Biochemist: The target is the thiamine biosynthesis protein ThiS from a Chloroflexota bacterium: MLMKIKVNGKTQSFDQSVSISDLINHIKLSNTSIAIALNGKIIHQNEYHNTKLKNMDSVEIVRPVGGG

The starting antibody Fv, numbered sequentially along each chain, is: VH: EVQLQQFGAELVKPGASVKISCKASGYTFTDNLMDWVKQSHGKSLEWIGDISTDLGRAVYNQKFKGKATLTVDKSSSTAYMELRSLTSEDTAIYYCAREYDDALDHWGQGTSVTVSS VL: DIVMTQSPSSLSVSAGEKVTMSCKSSQSLLFEPYGEIDLAWYQQKPGQPPKLLISGASTRASGVPDRFTGSGSGTDFTLTISSVQAEDLAVYYCQNSLDLPLTFGAGTKLELK

Structure prediction before any mutation:
């Protein structure tokens, strides 16, 4: 039930299973253009709600910059 | 310098509640989880839970669900723990500690809670 | 829950001696995404809160003297004090920082003869 993950190198604790969508809501980024990698793999926005996080997962969240 | 200020002692009656504080200074309060740890007289340390000081979201050791409630006041950089329905088994020293890089790198001086018989 | 087992429960040594104490976890403390070991050591002197000595199994916290060395991997960890000083009288705790709930060993009490 308890879960510890890293988000941008900082530890976050949860007492329930959370999806990437849930994480984004918990950290208040829901209406923000972002890119997410889970354990080094890009997760596309349409998979956020179906991607469940587990203990020891590492999540990187970045704002895309202009690629130009 | 990072400091976590706790006040030293609370004497309370069985069945009552107590709310203890942990005032942080010397760093950006919202950057780190705050953990709470129980130490019964001369015994090992027990993790009670942690709280996101940015979001106010707390996570508890199952053993302490229903016993402890963690909150924060960002405007005063203060974390709080309330213990309810106190019994003699709650008599202990309670520490707040800042979580940094997977360790508890700074600790308060502890608040000694004594539940009278 | 990860169980942390420390031995011995107490040590009595003379100043200047080398001290080694053991900490064993019931499962690996390797944080696989980063390849880091999530084990910490704390020193608690009488009447004081715990103080972080070692994080990551082997990394000394700021201000911790070089005589303190943490080592080990997997499930077996060691804290060594190369030349014990009078101010090292304390109880030493190891801690699982990998998995919740965070858990501590029962401590090793260091005394001087």
């Amino acid at each position: 039930m308890l879960m510890k993950i890293k988000v941008n190198g900082k530890t976050q604790s949860f007492d329930q299973s959370v999806s990437i969508s849930d994480l984004i809501n918990h950290i208040k980024l829901s209406n923000t253009s972002i890119a997410i990698a889970l354990n080094g793999k890009i997760i596309h926005q349409n998979e956020y709600h179906n991607t469940k996080l587990k203990n020891m997962d590492s999540v990187e969240i970045v704002r895309p910059v202009g690629g130009g | 310098e990072v400091q976590l200020q706790q006040f030293g002692a609370e004497l309370v009656k069985p069945g009552a509640s107590v709310k203890i504080s942990c005032k942080a200074s010397g760093y950006t309060f919202t950057d780190n989880l705050m953990d709470w740890v129980k130490q019964s007289h001369g015994k090992s340390l027990e993790w009670i839970g942690d709280i996101s000081t940015d979001l106010g979201r707390a996570v508890y050791n199952q053993k302490f669900k229903g016993k402890a409630t963690l909150t924060v006041d960002k405007s005063s950089s203060t974390a709080y723990m309330e213990l309810r329905s106190l019994t003699s088994e709650d008599t202990a020293i309670y520490y707040c500690a800042r979580e940094y890089d997977d360790a508890l790198d700074h600790w308060g001086q502890g608040t000694s809670v004594t539940v009278s018989s | 829950d990860i169980v942390m087992t420390q031995s011995p429960s107490s040590l009595s040594v003379s100043a200047g001696e080398k001290v080694t104490m053991s900490c064993k976890s019931s499962q690996s403390l390797l944080f696989e995404p980063y390849g880091e070991i999530d084990l910490a050591w704390y020193q608690q002197k009488p009447g004081q809160p715990p103080k972080l000595l070692i994080s990551g199994a082997s990394t000394r916290a700021s201000g911790v003297p070089d005589r303190f060395t943490g080592s080990g991997s997997g499930t077996d960890f060691t804290l060594t004090i190369s030349s014990v000083q009078a101010e090292d009288l304390a109880v030493y705790y190891c801690q699982n920082s990998l998995d919740l709930p965070l858990t501590f060993g029962a401590g090793t009490k260091l005394e001087l003869k």

Structural biologist: Every structure and every change in binding described here is a prediction, with no measurement behind it.

Biochemist: The first round pairs light Y34D with light E36Q, in CDR-L1. How does it fare?

Structural biologist: It scores level with the starting design, which remains the template. Light 34 trades a hydrogen bond to target S58 for a salt bridge with target K6, and light 36 goes from grazing that lysine to hydrogen bonding with it. Gains and losses may simply cancel.

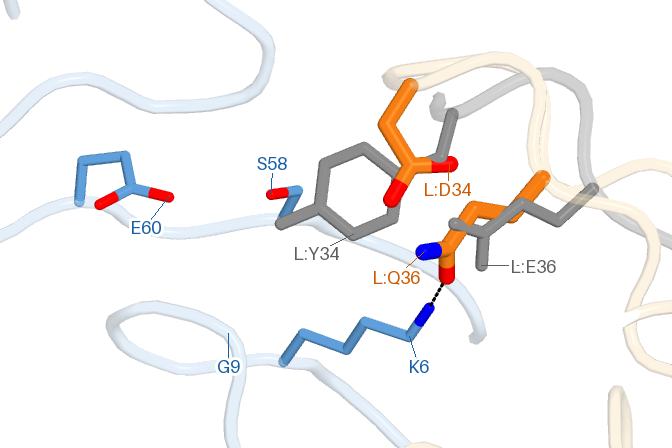
Light Y34D and E36Q near target K6 and S58, with old side chains gray, new ones orange and target residues blue. Here and below, any dashes link polar atoms that lie close in one sampled model; some don't hold up in repeat predictions, and the text doesn't count them.

Biochemist: What about heavy L55I, in CDR-H2?

Structural biologist: That scores above the template and replaces it. The leucine rests against target I27, whereas the isoleucine only brushes H26. Elsewhere, light Y34 gains packing and a hydrogen bond at target G9, light D99 meets M56, and heavy D31 loses its salt bridge with K10. The local contact hardly explains the gain, so a small shift of the whole interface may be responsible.

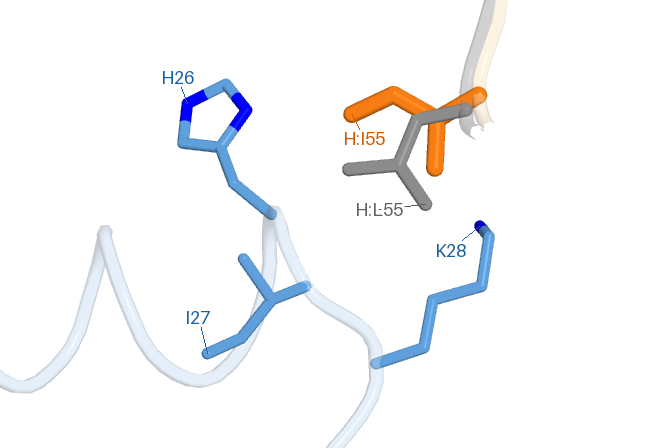
Heavy L55I beside target H26, I27 and K28.

Biochemist: And light E36Y?

Structural biologist: Far below the template. The glutamate sits at the fringe of target K6, and with tyrosine no reliable complex is predicted. Neutral glutamine was tolerated alongside Y34D, so the ring's bulk may be the trouble, though that pair also supplied a replacement acid.

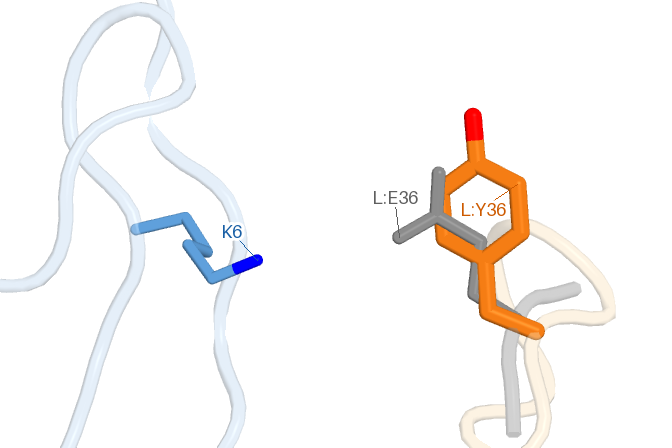
Light E36Y near target K6, with the variant laid onto the earlier pose.

Biochemist: Next come heavy E99D and light L102F, one in each CDR3.

Structural biologist: Together they score far below the template, with no dependable binding mode. Heavy E99 forms a salt bridge with target K4, which light L102 just reaches. A shorter acid could fall short of the lysine, or the ring could crowd it; the pair doesn't tell us which.

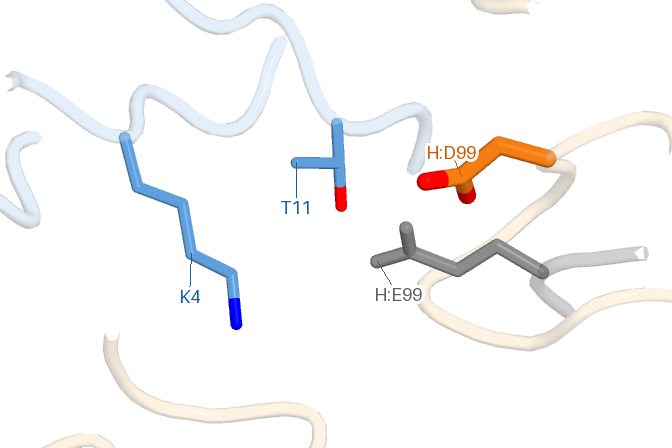
Heavy E99D with target K4 and T11.

Biochemist: How do heavy R57A and light P33W do?

Structural biologist: This variant scores far below the template and cannot be placed convincingly. Heavy R57, in CDR-H2, hydrogen bonds to target Q12 and the S13 backbone while lying against F14, all beyond an alanine's reach. Light P33 rests on target S58, where tryptophan adds much bulk. Either could be costly.

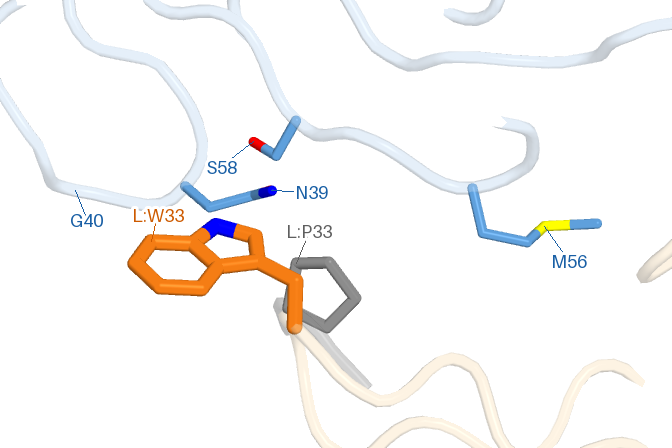
Light P33W among target N39, G40, M56 and S58.

Biochemist: Suppose the light chain takes F31I and P101L?

Structural biologist: The result is far below the template, and its docking is uncertain. Light F31 lays a flat ring against target K6 and M56, which branched isoleucine may not imitate. Light P101 only skims target L2, but proline could help shape CDR-L3. Their effects can't be separated.

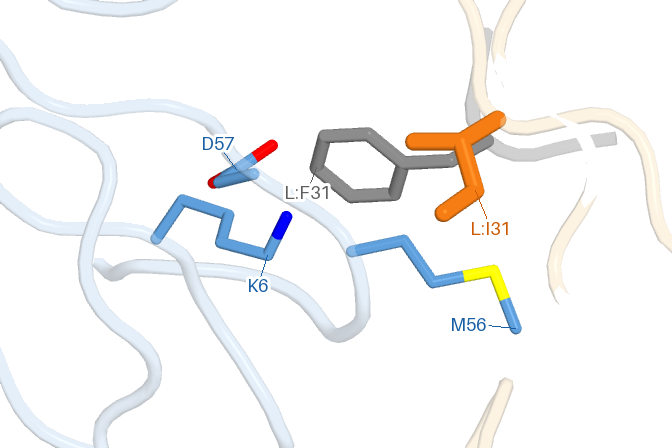
Light F31I near target K6, M56 and D57, with the variant overlaid on the earlier pose.

Biochemist: What does heavy Y100H do in CDR-H3?

Structural biologist: It scores about even, so the template stays. Neither ring makes lasting contact with the target, which probably explains the tolerance. Nearby, heavy D102 loses its hydrogen bond to target T11, while heavy I55 settles against H26.

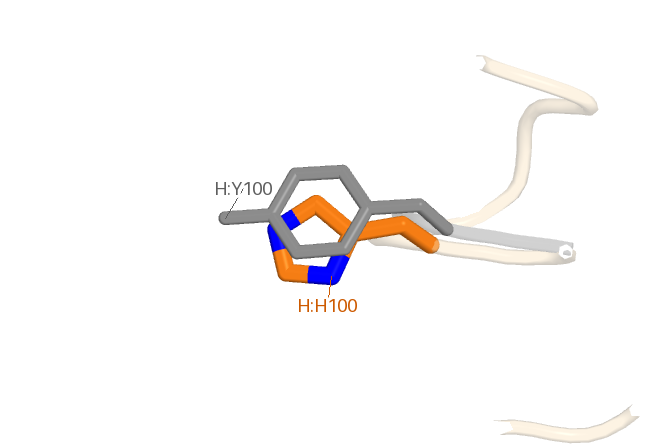
Heavy Y100H, with no target residue close enough to draw.

Biochemist: Now heavy N32D in CDR-H1, with heavy S52N in CDR-H2?

Structural biologist: The pair scores above the template and is carried forward. Neither original residue engages the target consistently. Heavy D32 now brings a negative charge to the edge of target K10, and the longer N52 reaches Q12 with a hydrogen bond. Heavy I55 and R57 also close against target H26, the arginine adding a hydrogen bond. Both substitutions suit this polar patch, and neither can take sole credit.

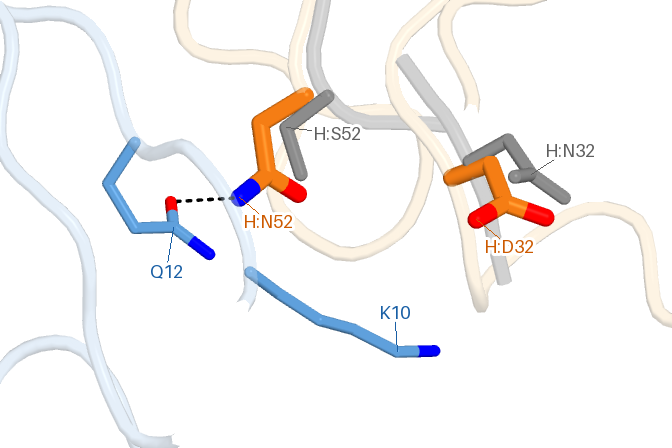
Heavy S52N and N32D with target K10 and Q12.

Biochemist: What happens with light F31W alone?

Structural biologist: It scores below the new template. Tryptophan keeps the contact with target M56 and hydrogen bonds to its backbone, but gives up K6. Light Y34 gains target N39 and light L98 a backbone hydrogen bond to N55. Meanwhile heavy D31 loses its backbone bond to target K10, and heavy I55 and R57 stop nestling against H26. The larger ring may favor the light chain's fit at the heavy chain's expense.

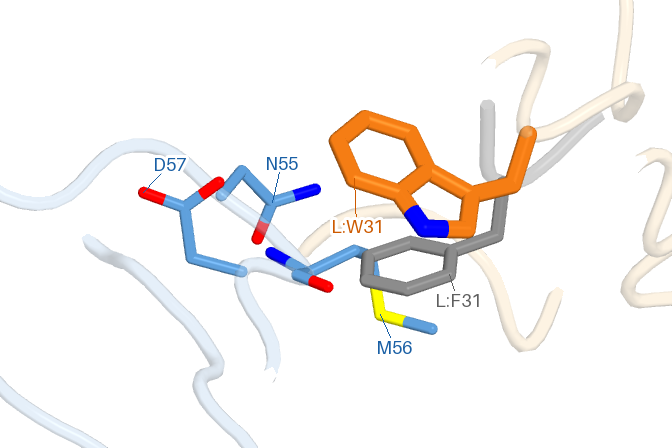
Light F31W near target N55, M56 and D57, with the old binder laid onto the new pose.

Biochemist: And heavy I55V?

Structural biologist: Its score matches the template's, and isoleucine stays. The smaller valine leans on target K28 in place of H26, apparently an even exchange.

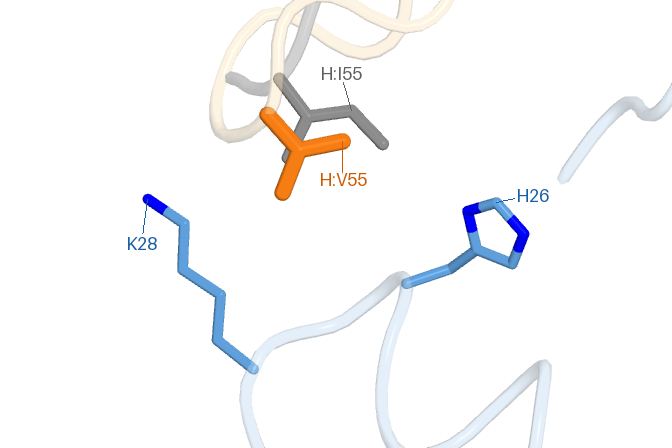
Heavy I55V beside target H26 and K28.

Biochemist: Where do heavy D102G and light L100I land?

Structural biologist: Far below the template, without a credible pose. Heavy D102, in CDR-H3, forms salt bridges with target K4 and K6, and glycine removes that charge entirely. Light L100, in CDR-L3, fits against target L2 and K4, where different branching might fit poorly. I suspect the lost acid, but neither substitution is isolated.

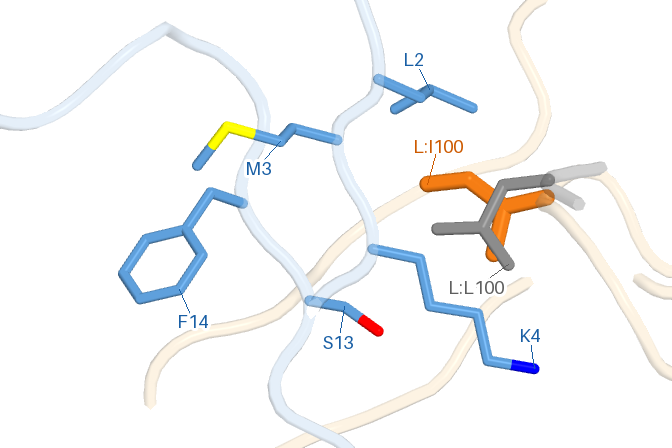
Light L100I near target L2, K4 and F14, with the variant set onto the earlier pose.

Biochemist: How about heavy D54L, in CDR-H2?

Structural biologist: It scores much the same and isn't kept. The aspartate has no regular partner on the target, and leucine merely grazes K28. Heavy R57 loses its hydrogen bond to target Q12, evidently at little net cost.

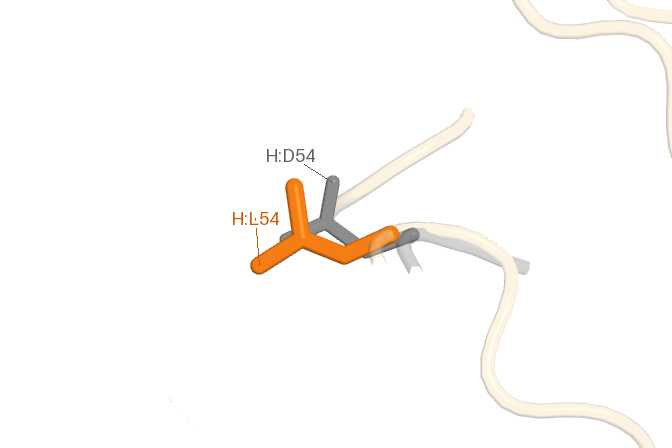
Heavy D54L, with no target residue near enough to be shown.

Biochemist: What of heavy R57G with light L100G?

Structural biologist: That falls far below the template, and no trustworthy complex emerges. Heavy R57 spans target Q12, S13, F14 and H26, while light L100 covers L2 and K4. Glycine strips away both side chains and may loosen both loops, so the loss can't be assigned to either.

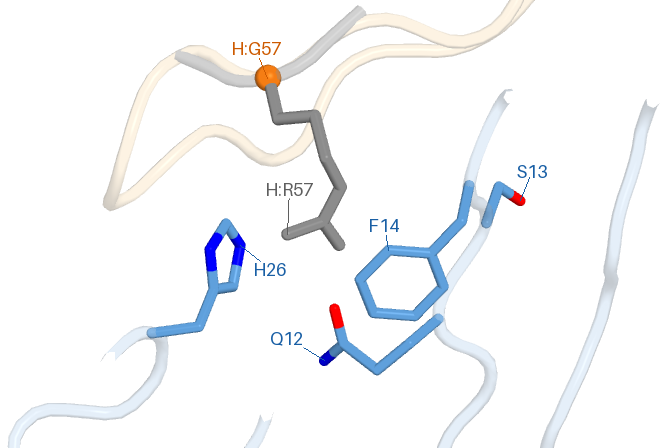
Heavy R57G with target Q12, S13, F14 and H26, the variant overlaid on the earlier pose.

Biochemist: This round combines heavy I55V, light F31W and light D38L.

Structural biologist: It scores above the template and takes its place. Heavy V55 again moves from target H26 to K28. Light W31 hydrogen bonds to the M56 backbone, this time keeping both K6 and M56 against its ring. Light 38, in CDR-L1, exchanges a salt bridge with target K6 for hydrophobic contact with M56. Light L98 gains its backbone bond to target N55, while heavy D31, heavy D102 and light P33 lose contacts with target K10, T11 and S58, respectively.

Alone, I55V scores level and F31W below, so the gain seems to need D38L, either by itself or in combination. Leucine and tryptophan may together give the methionine a better nonpolar surface.

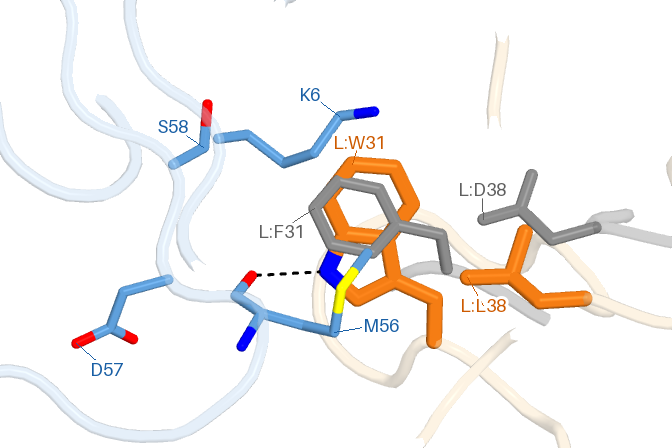
Light F31W and D38L around target K6 and M56.

Biochemist: Then heavy N52E, heavy V59I and light P101L?

Structural biologist: These score far below the template, leaving the binding mode unresolved. Heavy N52 hydrogen bonds to target Q12, and glutamate is longer, charged and unable to donate such a bond. Heavy V59 fits against target S13 and F14, where isoleucine might crowd. Light P101, at the margin of target L2, is also replaced in an earlier variant scoring far below, though never alone.

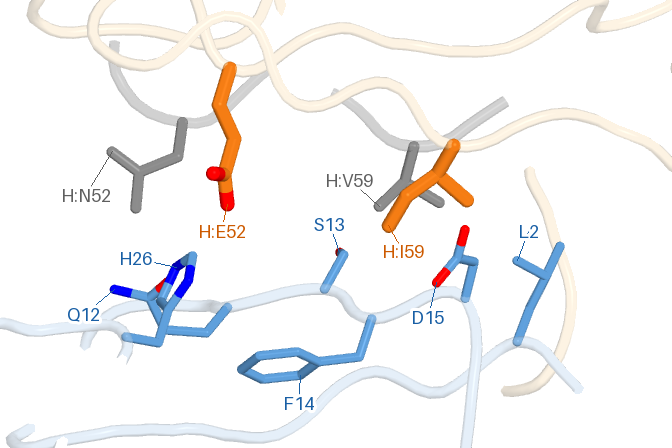
Heavy V59I and N52E near target Q12, S13 and F14.

Biochemist: What does light L102Y bring?

Structural biologist: A score on a par with the template, which is retained. Leucine has no persistent target contact here, whereas tyrosine lies along K4 and hydrogen bonds to it, and light P101 moves closer to target L2. Those additions yield no clear benefit. A ring does fit, which hints that heavy E99D was the problem beside light L102F, although that template differed.

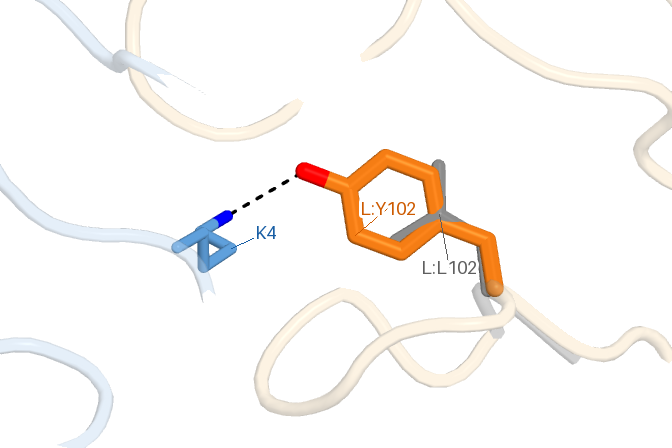
Light L102Y beside target K4.

Biochemist: And heavy R57K with light W31F and light L98V?

Structural biologist: The combination scores below the template. Heavy K57 keeps target H26 but loses F14 and the hydrogen bonds to Q12 and S13, suggesting that charge alone can't replace arginine's broad, flat tip. Light F31 still touches target M56 but loses K6 and the backbone bond. Light V98 retains its backbone bond to target N55 but no longer reaches M56. Any of these losses could contribute.

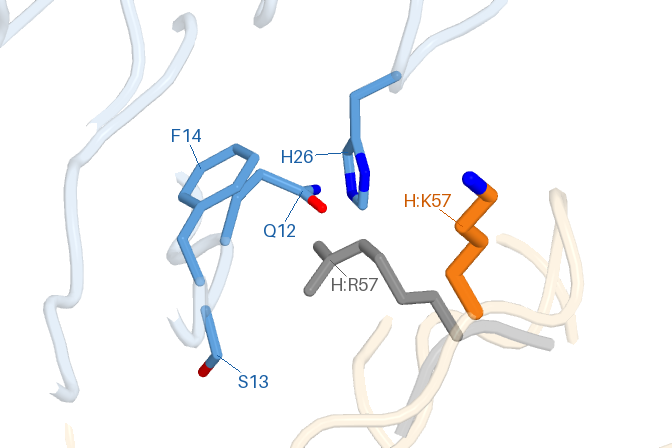
Heavy R57K with target Q12, S13, F14 and H26.

Biochemist: Which design comes out best overall?

Structural biologist: The template carrying heavy N32D, S52N and L55V with light F31W and D38L. It scores far above the start, with moderate confidence in its predicted interface: VH: EVQLQQFGAELVKPGASVKISCKASGYTFTDDLMDWVKQSHGKSLEWIGDINTDVGRAVYNQKFKGKATLTVDKSSSTAYMELRSLTSEDTAIYYCAREYDDALDHWGQGTSVTVSS VL: DIVMTQSPSSLSVSAGEKVTMSCKSSQSLLWEPYGEILLAWYQQKPGQPPKLLISGASTRASGVPDRFTGSGSGTDFTLTISSVQAEDLAVYYCQNSLDLPLTFGAGTKLELK

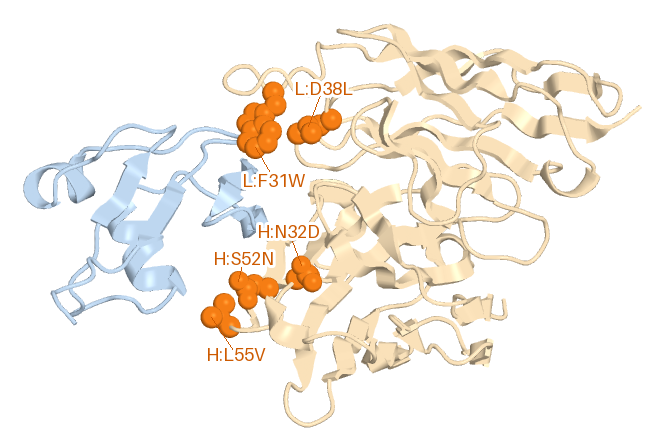
The final complex, with the target pale blue, the binder pale orange and side chains differing from the start as orange spheres.

Biochemist: So what does this target want from a binder?

Structural biologist: The predictions favor acids facing its lysines: heavy E99 at K4, heavy D102 at K4 and K6, and heavy D32 at K10. Along the target's strand from T11 to F14, they favor hydrogen bonding from heavy D50, N52 and R57, with compact hydrophobic support from heavy L33 and V59. Heavy 55 suits isoleucine or valine.

On the light chain, they favor W31, L38 and L98 together around target M56, L100 against L2 and K4, and hydrogen bonds from Y34 to N39 and S58 and from D99 to N55.

They argue against tyrosine at light 36 and tryptophan at light 31 without its accompanying substitutions. Shortening heavy R57, E99 or D102, or replacing light L100 or P101, also looks risky, though that evidence comes only from combined substitutions. Extra contacts alone, as with light L102Y, need not improve predicted binding.